The starting design was a 64-residue minibinder that rested mainly by its third helix against the target, a protease production enhancer protein from Alphaproteobacteria. All structures and binding outcomes described here were computed, and none was measured.

Target sequence: MTAFLIVDDHPLFREALQSAIHRDYPDAVIEEAGSIDLAHEKLASGLDVDLALVDLSMPDTQGFDGLLRLRTAFPRLPLAVVSAMEDPRIVREALTYGIAGFIPKSSRREELGKAIGDIMAGLVYVPEGIEAAEPADQTRTDLVTKLKTLTPQQMRVLQMLRQGLLNKQIAYELGVGETTVKAHVSEILRKLGVYSRTQAVIEAGRIDFSEVLGEDAKA

Starting binder sequence: SARRFTRADAYRVFASMTMAEKKKYFGEDYDDDDEDDEVNERKFAANLRKIRRFHLLQMAKAAQ

Predicted starting complex, target first:
Amino acid sequence: MTAFLIVDDHPLFREALQSAIHRDYPDAVIEEAGSIDLAHEKLASGLDVDLALVDLSMPDTQGFDGLLRLRTAFPRLPLAVVSAMEDPRIVREALTYGIAGFIPKSSRREELGKAIGDIMAGLVYVPEGIEAAEPADQTRTDLVTKLKTLTPQQMRVLQMLRQGLLNKQIAYELGVGETTVKAHVSEILRKLGVYSRTQAVIEAGRIDFSEVLGEDAKA
Amino acid sequence: SARRFTRADAYRVFASMTMAEKKKYFGEDYDDDDEDDEVNERKFAANLRKIRRFHLLQMAKAAQ
């Protein structure tokens, strides 16, 4: 029994995906999550799916943060991206995170079905006109690998650093002492191979697709 | 292309997996049992979904 997880907060698009999946997989089990947090909760509770279709524009995330959280937490789960953003730079960046495909939300039903079928056959699907014309960014690939070594708590601390919180503020949010936060920051720096919290924020910010495309990506 | 992942594709992928990979995807207690063909076929059939997942992830990694 083939099973899918759709992580998208737009009910009409989820219906389009379900219709496209059931055309070729009429008996498929399709699970849904309206946020990355809910998707993570379902998967952590033992939900067993063969492919997750993940929207980049989720209310509880920015940029690629949600995708990377699922990639890191569930390393044996194939992920495909579904996005209204068709910018080739976004597509190429997503590919560096090891996704099985990138499906535009503008796709027609027949195109959705083809994309899903190709992915399930082991073909990495990308929109037409997108090529691996540029070499993969080895710096970003190395960074993603390093990010995977962070514990869930260390990832939380890194996200607070990216938000500009000081150690005292982070300590308050976590309910721990500042010495504990300093230890987390030190371990994050070591795992990322950087020498300062500022460098850590800069390197981690390269994954935020708002920086890749500027303010227009948020529209 | 609308190419499907066939049972023959699954056998090829399964045969290519190391024991470390099989334990990672099928469970740490997984072991090959080459003495009984029915047992081996049941192990293969029970893991078809995970074999496809392994393949999809390997192809995604190659495309990074």
């Amino acid at each position: 029994m083939t099973a899918f997880l759709i992580v998208d907060d737009h009910p009409l698009f989820r219906e389009a995906l379900q219709s496209a999946i059931h055309r070729d997989y009429p008996d498929a089990v399709i699970e849904e999550a309206g946020s990355i947090d809910l998707a993570h909760e379902k998967l952590a509770s033992g939900l067993d799916v063969d492919l997750a279709l993940v929207d980049l524009s989720m209310p509880d995330t920015q940029g690629f943060d949600g995708l990377l959280r699922l990639r890191t937490a569930f390393p044996r789960l194939p992920l495909a991206v579904v996005s209204a953003m068709e910018d080739p730079r976004i597509v190429r960046e997503a590919l560096t995170y090891g996704i099985a495909g990138f499906i535009p939300k503008s796709s027609r039903r027949e195109e959705l079905g083809k994309a899903i079928g190709d992915i399930m056959a082991g073909l990495v699907y990308v929109p037409e006109g997108i090529e691996a014309a540029e070499p993969a960014d080895q710096t970003r690939t190395d960074l993603v690998t390093k990010l995977k070594t962070l514990t869930p708590q260390q990832m939380r601390v890194l996200q607070m650093l990216r938000q500009g919180l000081l150690n005292k503020q982070i300590a308050y949010e976590l309910g721990v002492g500042e010495t504990t936060v300093k230890a987390h920051v030190s371990e994050i720096l070591r795992k990322l191979g950087v020498y300062s919290r500022t460098q850590a924020v800069i390197e981690a910010g390269r994954i935020d697709f708002s920086e890749v495309l500027g303010e227009d990506a948020k529209a | 292309s609308a190419r499907r992942f066939t049972r023959a594709d699954a056998y090829r992928v399964f045969a290519s997996m190391t024991m470390a990979e099989k334990k990672k995807y099928f469970g740490e207690d997984y072991d090959d049992d080459d003495e009984d063909d029915e047992v081996n076929e049941r192990k293969f059939a029970a893991n078809l979904r995970k074999i496809r997942r392994f393949h999809l992830l390997q192809m995604a990694k190659a495309a990074q």

At one end of that helix, binder Arg49 and Arg53 formed salt bridges with target Asp48 and Asp50. Further along, binder Leu56, Leu57 and Ala60 covered a largely nonpolar target surface that included Pro78, Gly98, Ile99, Ile119 and Met120. From the second helix, binder Lys24 and Tyr25 leaned against target Arg76.

## Mutant 1: R53A

The R53A mutant was predicted to bind far less tightly than the starting design. Besides its salt bridges, binder Arg53 had hydrogen-bonded to the backbone of target Val49 and touched Pro78. An alanine side chain can make neither polar interaction, which probably explained why no reliable pose emerged.

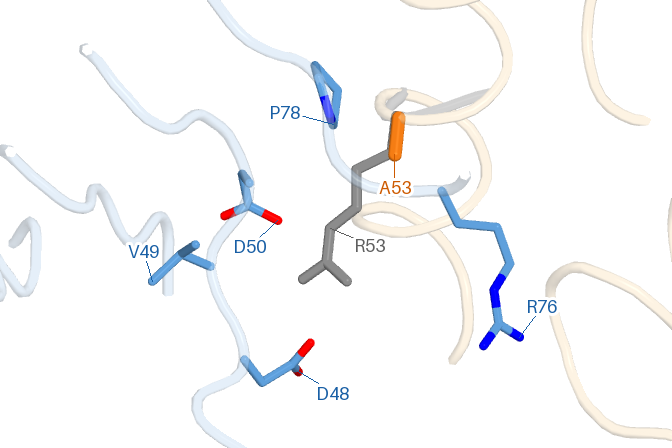
R53A overlaid on the earlier pose, with the old side chain gray, the new one orange, and target residues including Asp48 and Asp50 blue. Throughout, dashed lines are the polar contacts of just the one model drawn; the text goes by what most predictions agree on, which may be fewer bonds.

## Mutant 2: R3W+R53M

With R3W+R53M, the complex was expected to form much less readily, and the binder could not be placed with confidence. Binder Arg3 had only grazed target Gly117 and Ala121, whereas Met53 removed a charge facing two target aspartates. The latter seemed the likelier cause, although this mutant did not separate the edits.

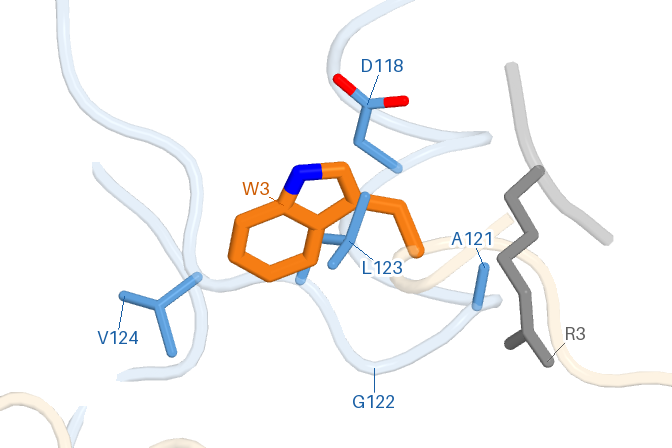
R3W overlaid on the earlier pose, near target Asp118, Ala121 and Leu123.

## Mutant 3: F5A+R52E

Following F5A+R52E, predicted binding was sharply reduced and the pose became uncertain. Binder Phe5 had brushed target Met120 and Ala121, and binder Arg52 had rested on Met120. Lost packing or a new negative charge near the target's acidic patch could have contributed.

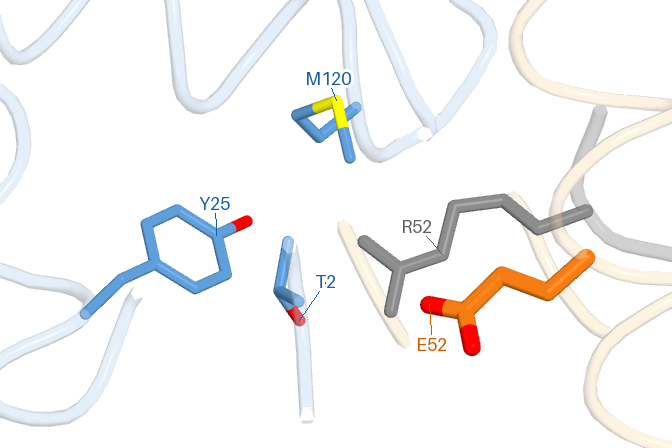
R52E overlaid on the earlier pose, with target Thr2, Tyr25 and Met120.

## Mutant 4: A60I

The A60I mutant was modelled as binding less tightly than the working design, still the starting sequence. Binder Ala60 had fitted against target Gly98 and Ile99. Isoleucine gave no dependable pose, suggesting too little room for a branched side chain.

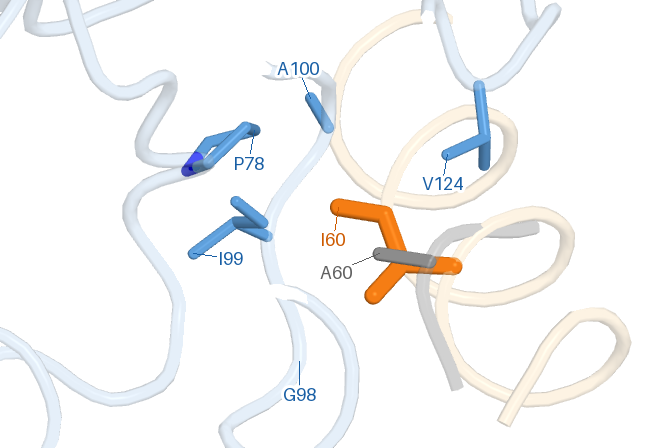
A60I beside target Gly98, Ile99 and Ala100.

## Mutant 5: A60F

With A60F, the complex was predicted to form far less readily. No credible arrangement was found with an aromatic ring replacing the methyl group against target Gly98 and Ile99. The penalty exceeded that for isoleucine, consistent with greater crowding.

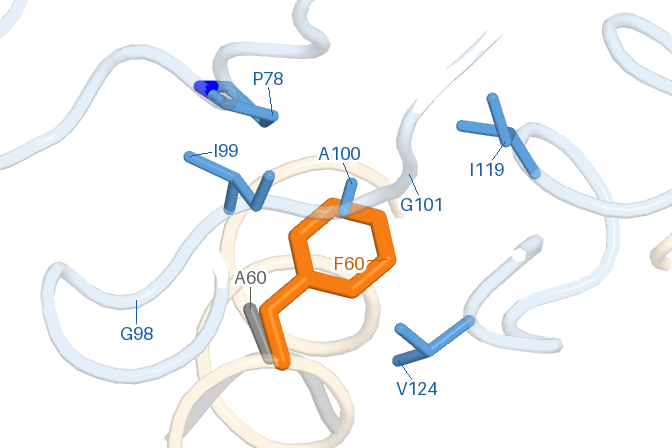
A60F overlaid on the earlier pose, among target Pro78, Gly98, Ile99 and Ala100.

## Mutant 6: Y25W

Following Y25W, predicted binding was enhanced, and this mutant became the working design. Binder Trp25 lay against target Arg76 as tyrosine had, while binder Leu57 lost contact with target Leu77. The broader indole ring may have offered the arginine better packing or a stronger cation–π interaction.

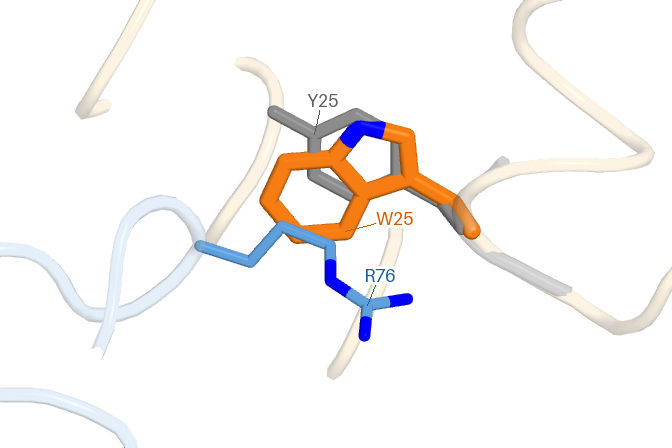
Y25W beside target Arg76, with the old binder overlaid on the new pose.

## Mutant 7: A60E

The A60E mutant was computed to bind far less tightly than the new working design, and its placement was unresolved. Glutamate brought both length and charge to the spot where alanine had met target Gly98 and Ile99. Crowding and the cost of burying a carboxylate were both plausible causes.

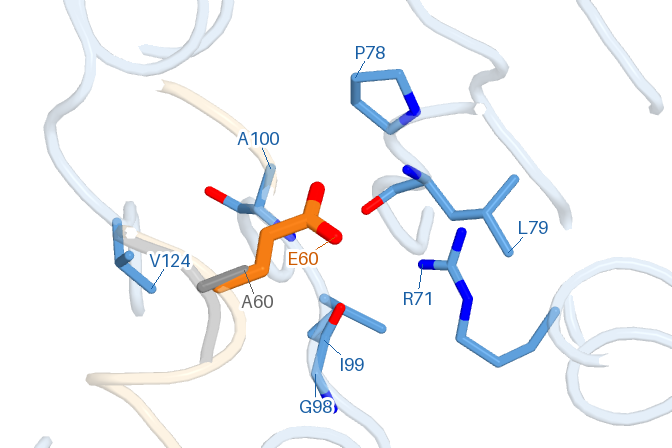
A60E overlaid on the earlier pose, near target Gly98, Ile99 and Ala100.

## Mutant 8: W25Q

With W25Q, the complex was expected to form much less readily, and no clear pose remained. Glutamine removed the binder ring that had covered target Arg76. Together with the tyrosine and tryptophan results, this suggested that the position benefited from a broad aromatic face.

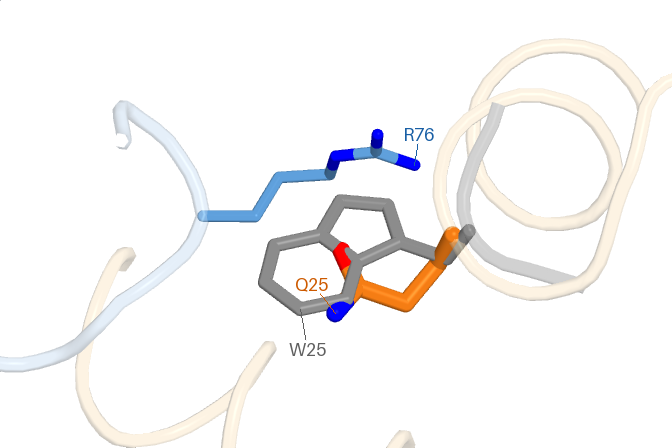
W25Q overlaid on the earlier pose, beside target Arg76.

## Mutant 9: Y11F+A63L

Following Y11F+A63L, computed binding was reduced. Binder Phe11 kept tyrosine's contact with target Tyr195 and added Gly193 and Val194. Binder Leu63 kept alanine's contact with target Val124 and reached Ala133. However, binder Arg52 lost a hydrogen bond to target Thr2. That loss may have offset the added packing, but neither edit could be blamed individually.

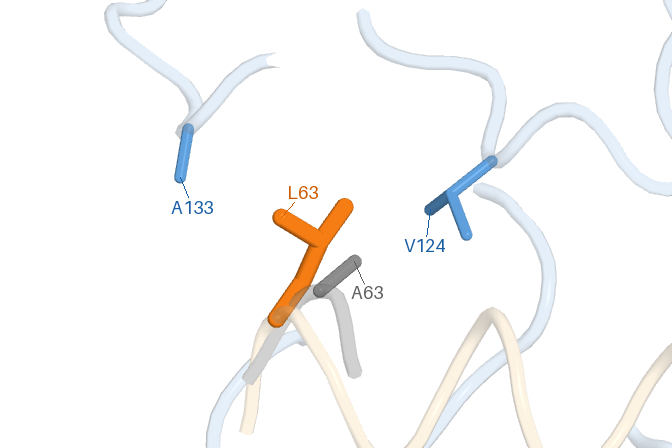
A63L with target Val124 and Ala133.

## Mutant 10: F5N+E35K

The F5N+E35K mutant was predicted to bind about as tightly as the working design and was not kept. Binder Asn5 still touched target Ala121 and gained a hydrogen bond to the Met120 backbone. Binder Glu35 had contacted target Leu166 and Asn167 and formed a salt bridge with Arg197, whereas Lys35 found no lasting partner. The pose shifted, and binder Arg52 lost target Thr2 and Met120. Gains and losses may have cancelled, or these contacts mattered little.

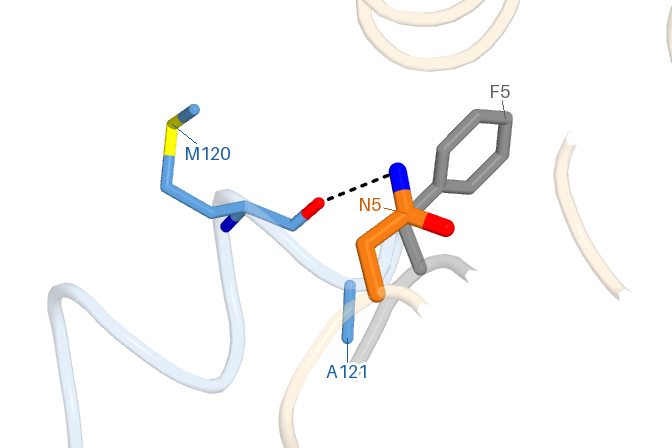
F5N with target Met120 and Ala121.

## Mutant 11: R53M

With R53M alone, the complex was modelled as forming less readily. Binder Met53 preserved the packing against target Asp50 and Pro78, but lost the salt bridges to Asp48 and Asp50 and the hydrogen bond to Val49. A long neutral side chain apparently replaced only part of what arginine supplied.

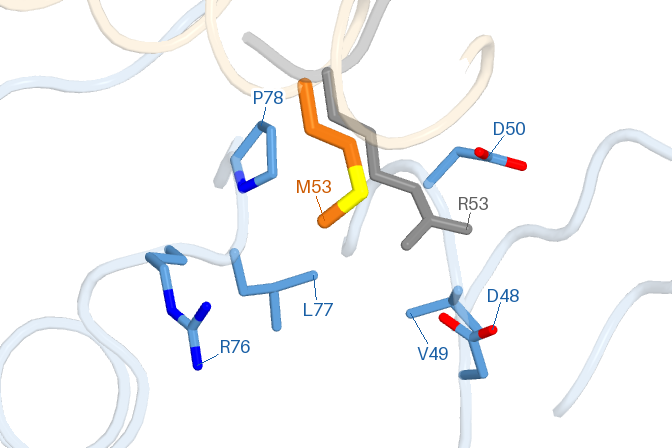
R53M with target Asp48, Val49, Asp50 and Pro78.

## Mutant 12: L56I

Following L56I, predicted binding was enhanced, and the edit was carried forward alongside Y25W. Binder Ile56 touched the same target residues as leucine had, namely Pro78, Ile119 and Met120, while binder Leu57 regained target Leu77. Branching closer to the backbone may have seated the helix better on this nonpolar patch.

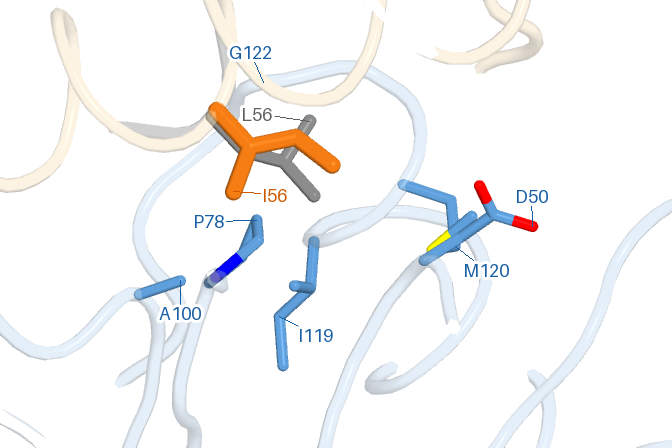
L56I among target Pro78, Ile119 and Met120.

## Mutant 13: R4F+R53S

The R4F+R53S mutant was expected to bind far less tightly than the working design and had no trustworthy pose. Binder Arg4 had made only glancing contact with target Asp24 and Ala121. Binder Ser53, short and uncharged, could not replace arginine's salt bridges, a likely cause given the earlier mutants, though an effect of R4F was not excluded.

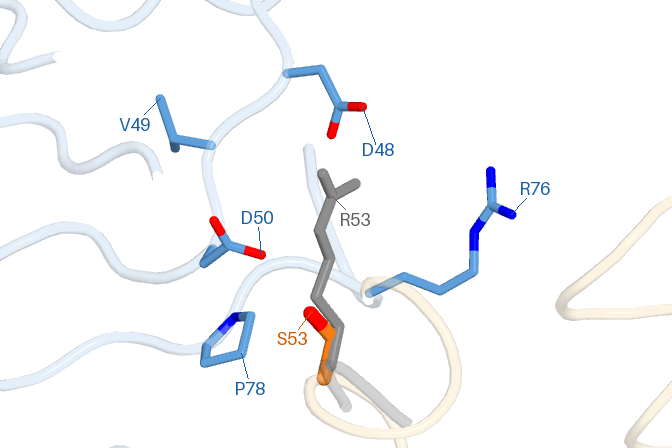
R53S with target Asp48, Val49 and Asp50.

## Mutant 14: K24D+L57V

With K24D+L57V, the complex was predicted to form more readily, and both edits entered the working design. Binder Lys24 had met target Arg76 through packing and a backbone hydrogen bond, and Asp24 formed a salt bridge with it instead. Binder Val57 kept target Pro78 but gave up Arg76 and Leu77.

The pose shifted, separating binder Tyr11, Ala15 and Asp32 from target Tyr195, Val194 and Ser186, respectively. Replacing like charges with opposite ones was a plausible source of the gain, but neither edit was tested alone.

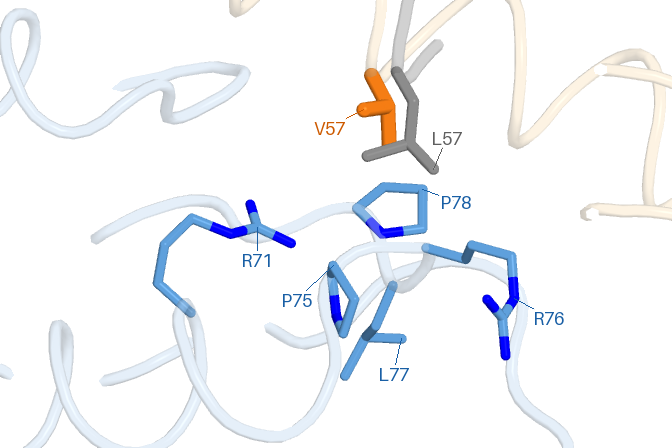
L57V near target Arg76, Leu77 and Pro78.

## Mutant 15: R53Y

Following R53Y, modelled binding was greatly reduced, leaving the binder's position in doubt. Tyrosine offered size and a hydroxyl group but no positive charge, again suggesting that target Asp48 and Asp50 favored a cationic partner.

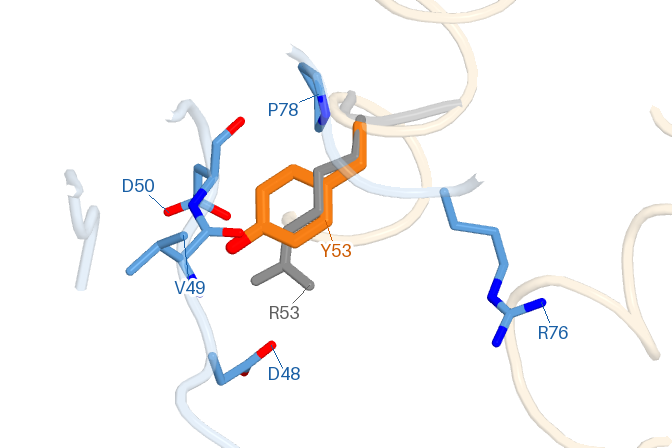
R53Y overlaid on the earlier pose, near target Asp48, Asp50 and Pro78.

## Mutant 16: T18F+A60Y

The T18F+A60Y mutant was computed to bind far less tightly than the working design, with no convincing pose. Binder Thr18 had lacked a consistent target contact, whereas Ala60 had nestled against target Gly98, Ile99 and Ala100. Crowding by Tyr60 would fit the other enlargements at this position, although T18F may also have contributed.

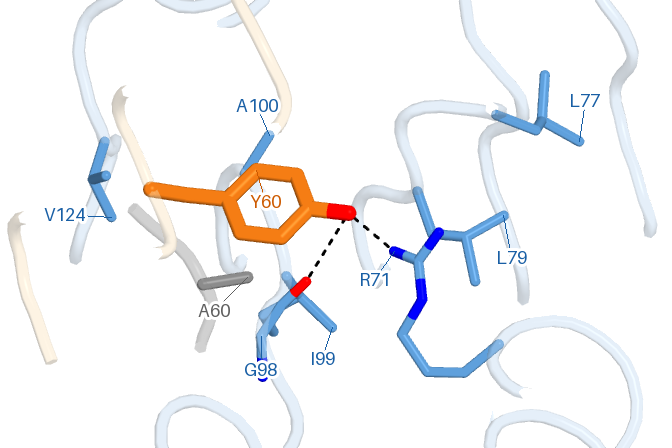
A60Y with target Gly98, Ile99 and Ala100.

## The resulting design and the target's preferences

The best design was mutant 14, which carried K24D+Y25W+L56I+L57V relative to the start. It was predicted to bind far better than the starting design, with a confidently modelled interface.

Final binder sequence: SARRFTRADAYRVFASMTMAEKKDWFGEDYDDDDEDDEVNERKFAANLRKIRRFHIVQMAKAAQ

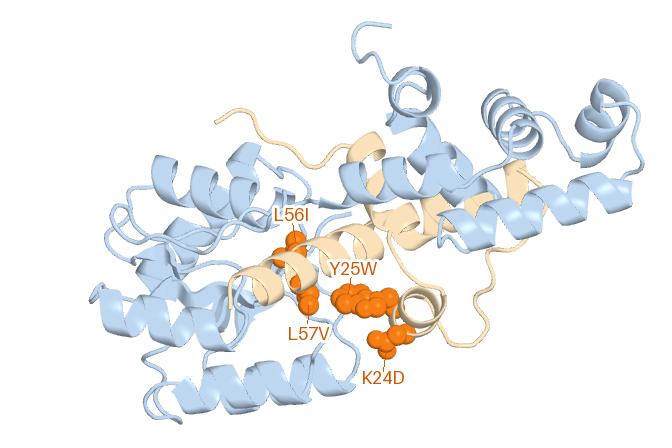
The whole final complex, with the target pale blue, the binder pale orange, and side chains that differ from the start as orange spheres.

The predictions favored a binder helix that presented Arg49 and Arg53 to target Asp48 and Asp50, isoleucine at position 56 to target Pro78, Ile119 and Met120, and a small alanine at position 60 to target Gly98, Ile99 and Ala100. Arg49 was never varied, so its role rested on contacts alone. Around target Arg76, they favored a large aromatic residue at binder position 25 and, as a pair, aspartate at 24 with valine at 57.

The changes to avoid, by the same predictions, were replacing binder Arg53 with a neutral residue, enlarging Ala60 and removing the ring at position 25. Extra peripheral contacts did not ensure better predicted binding, which appeared to depend more on matching charge and shape at these central positions.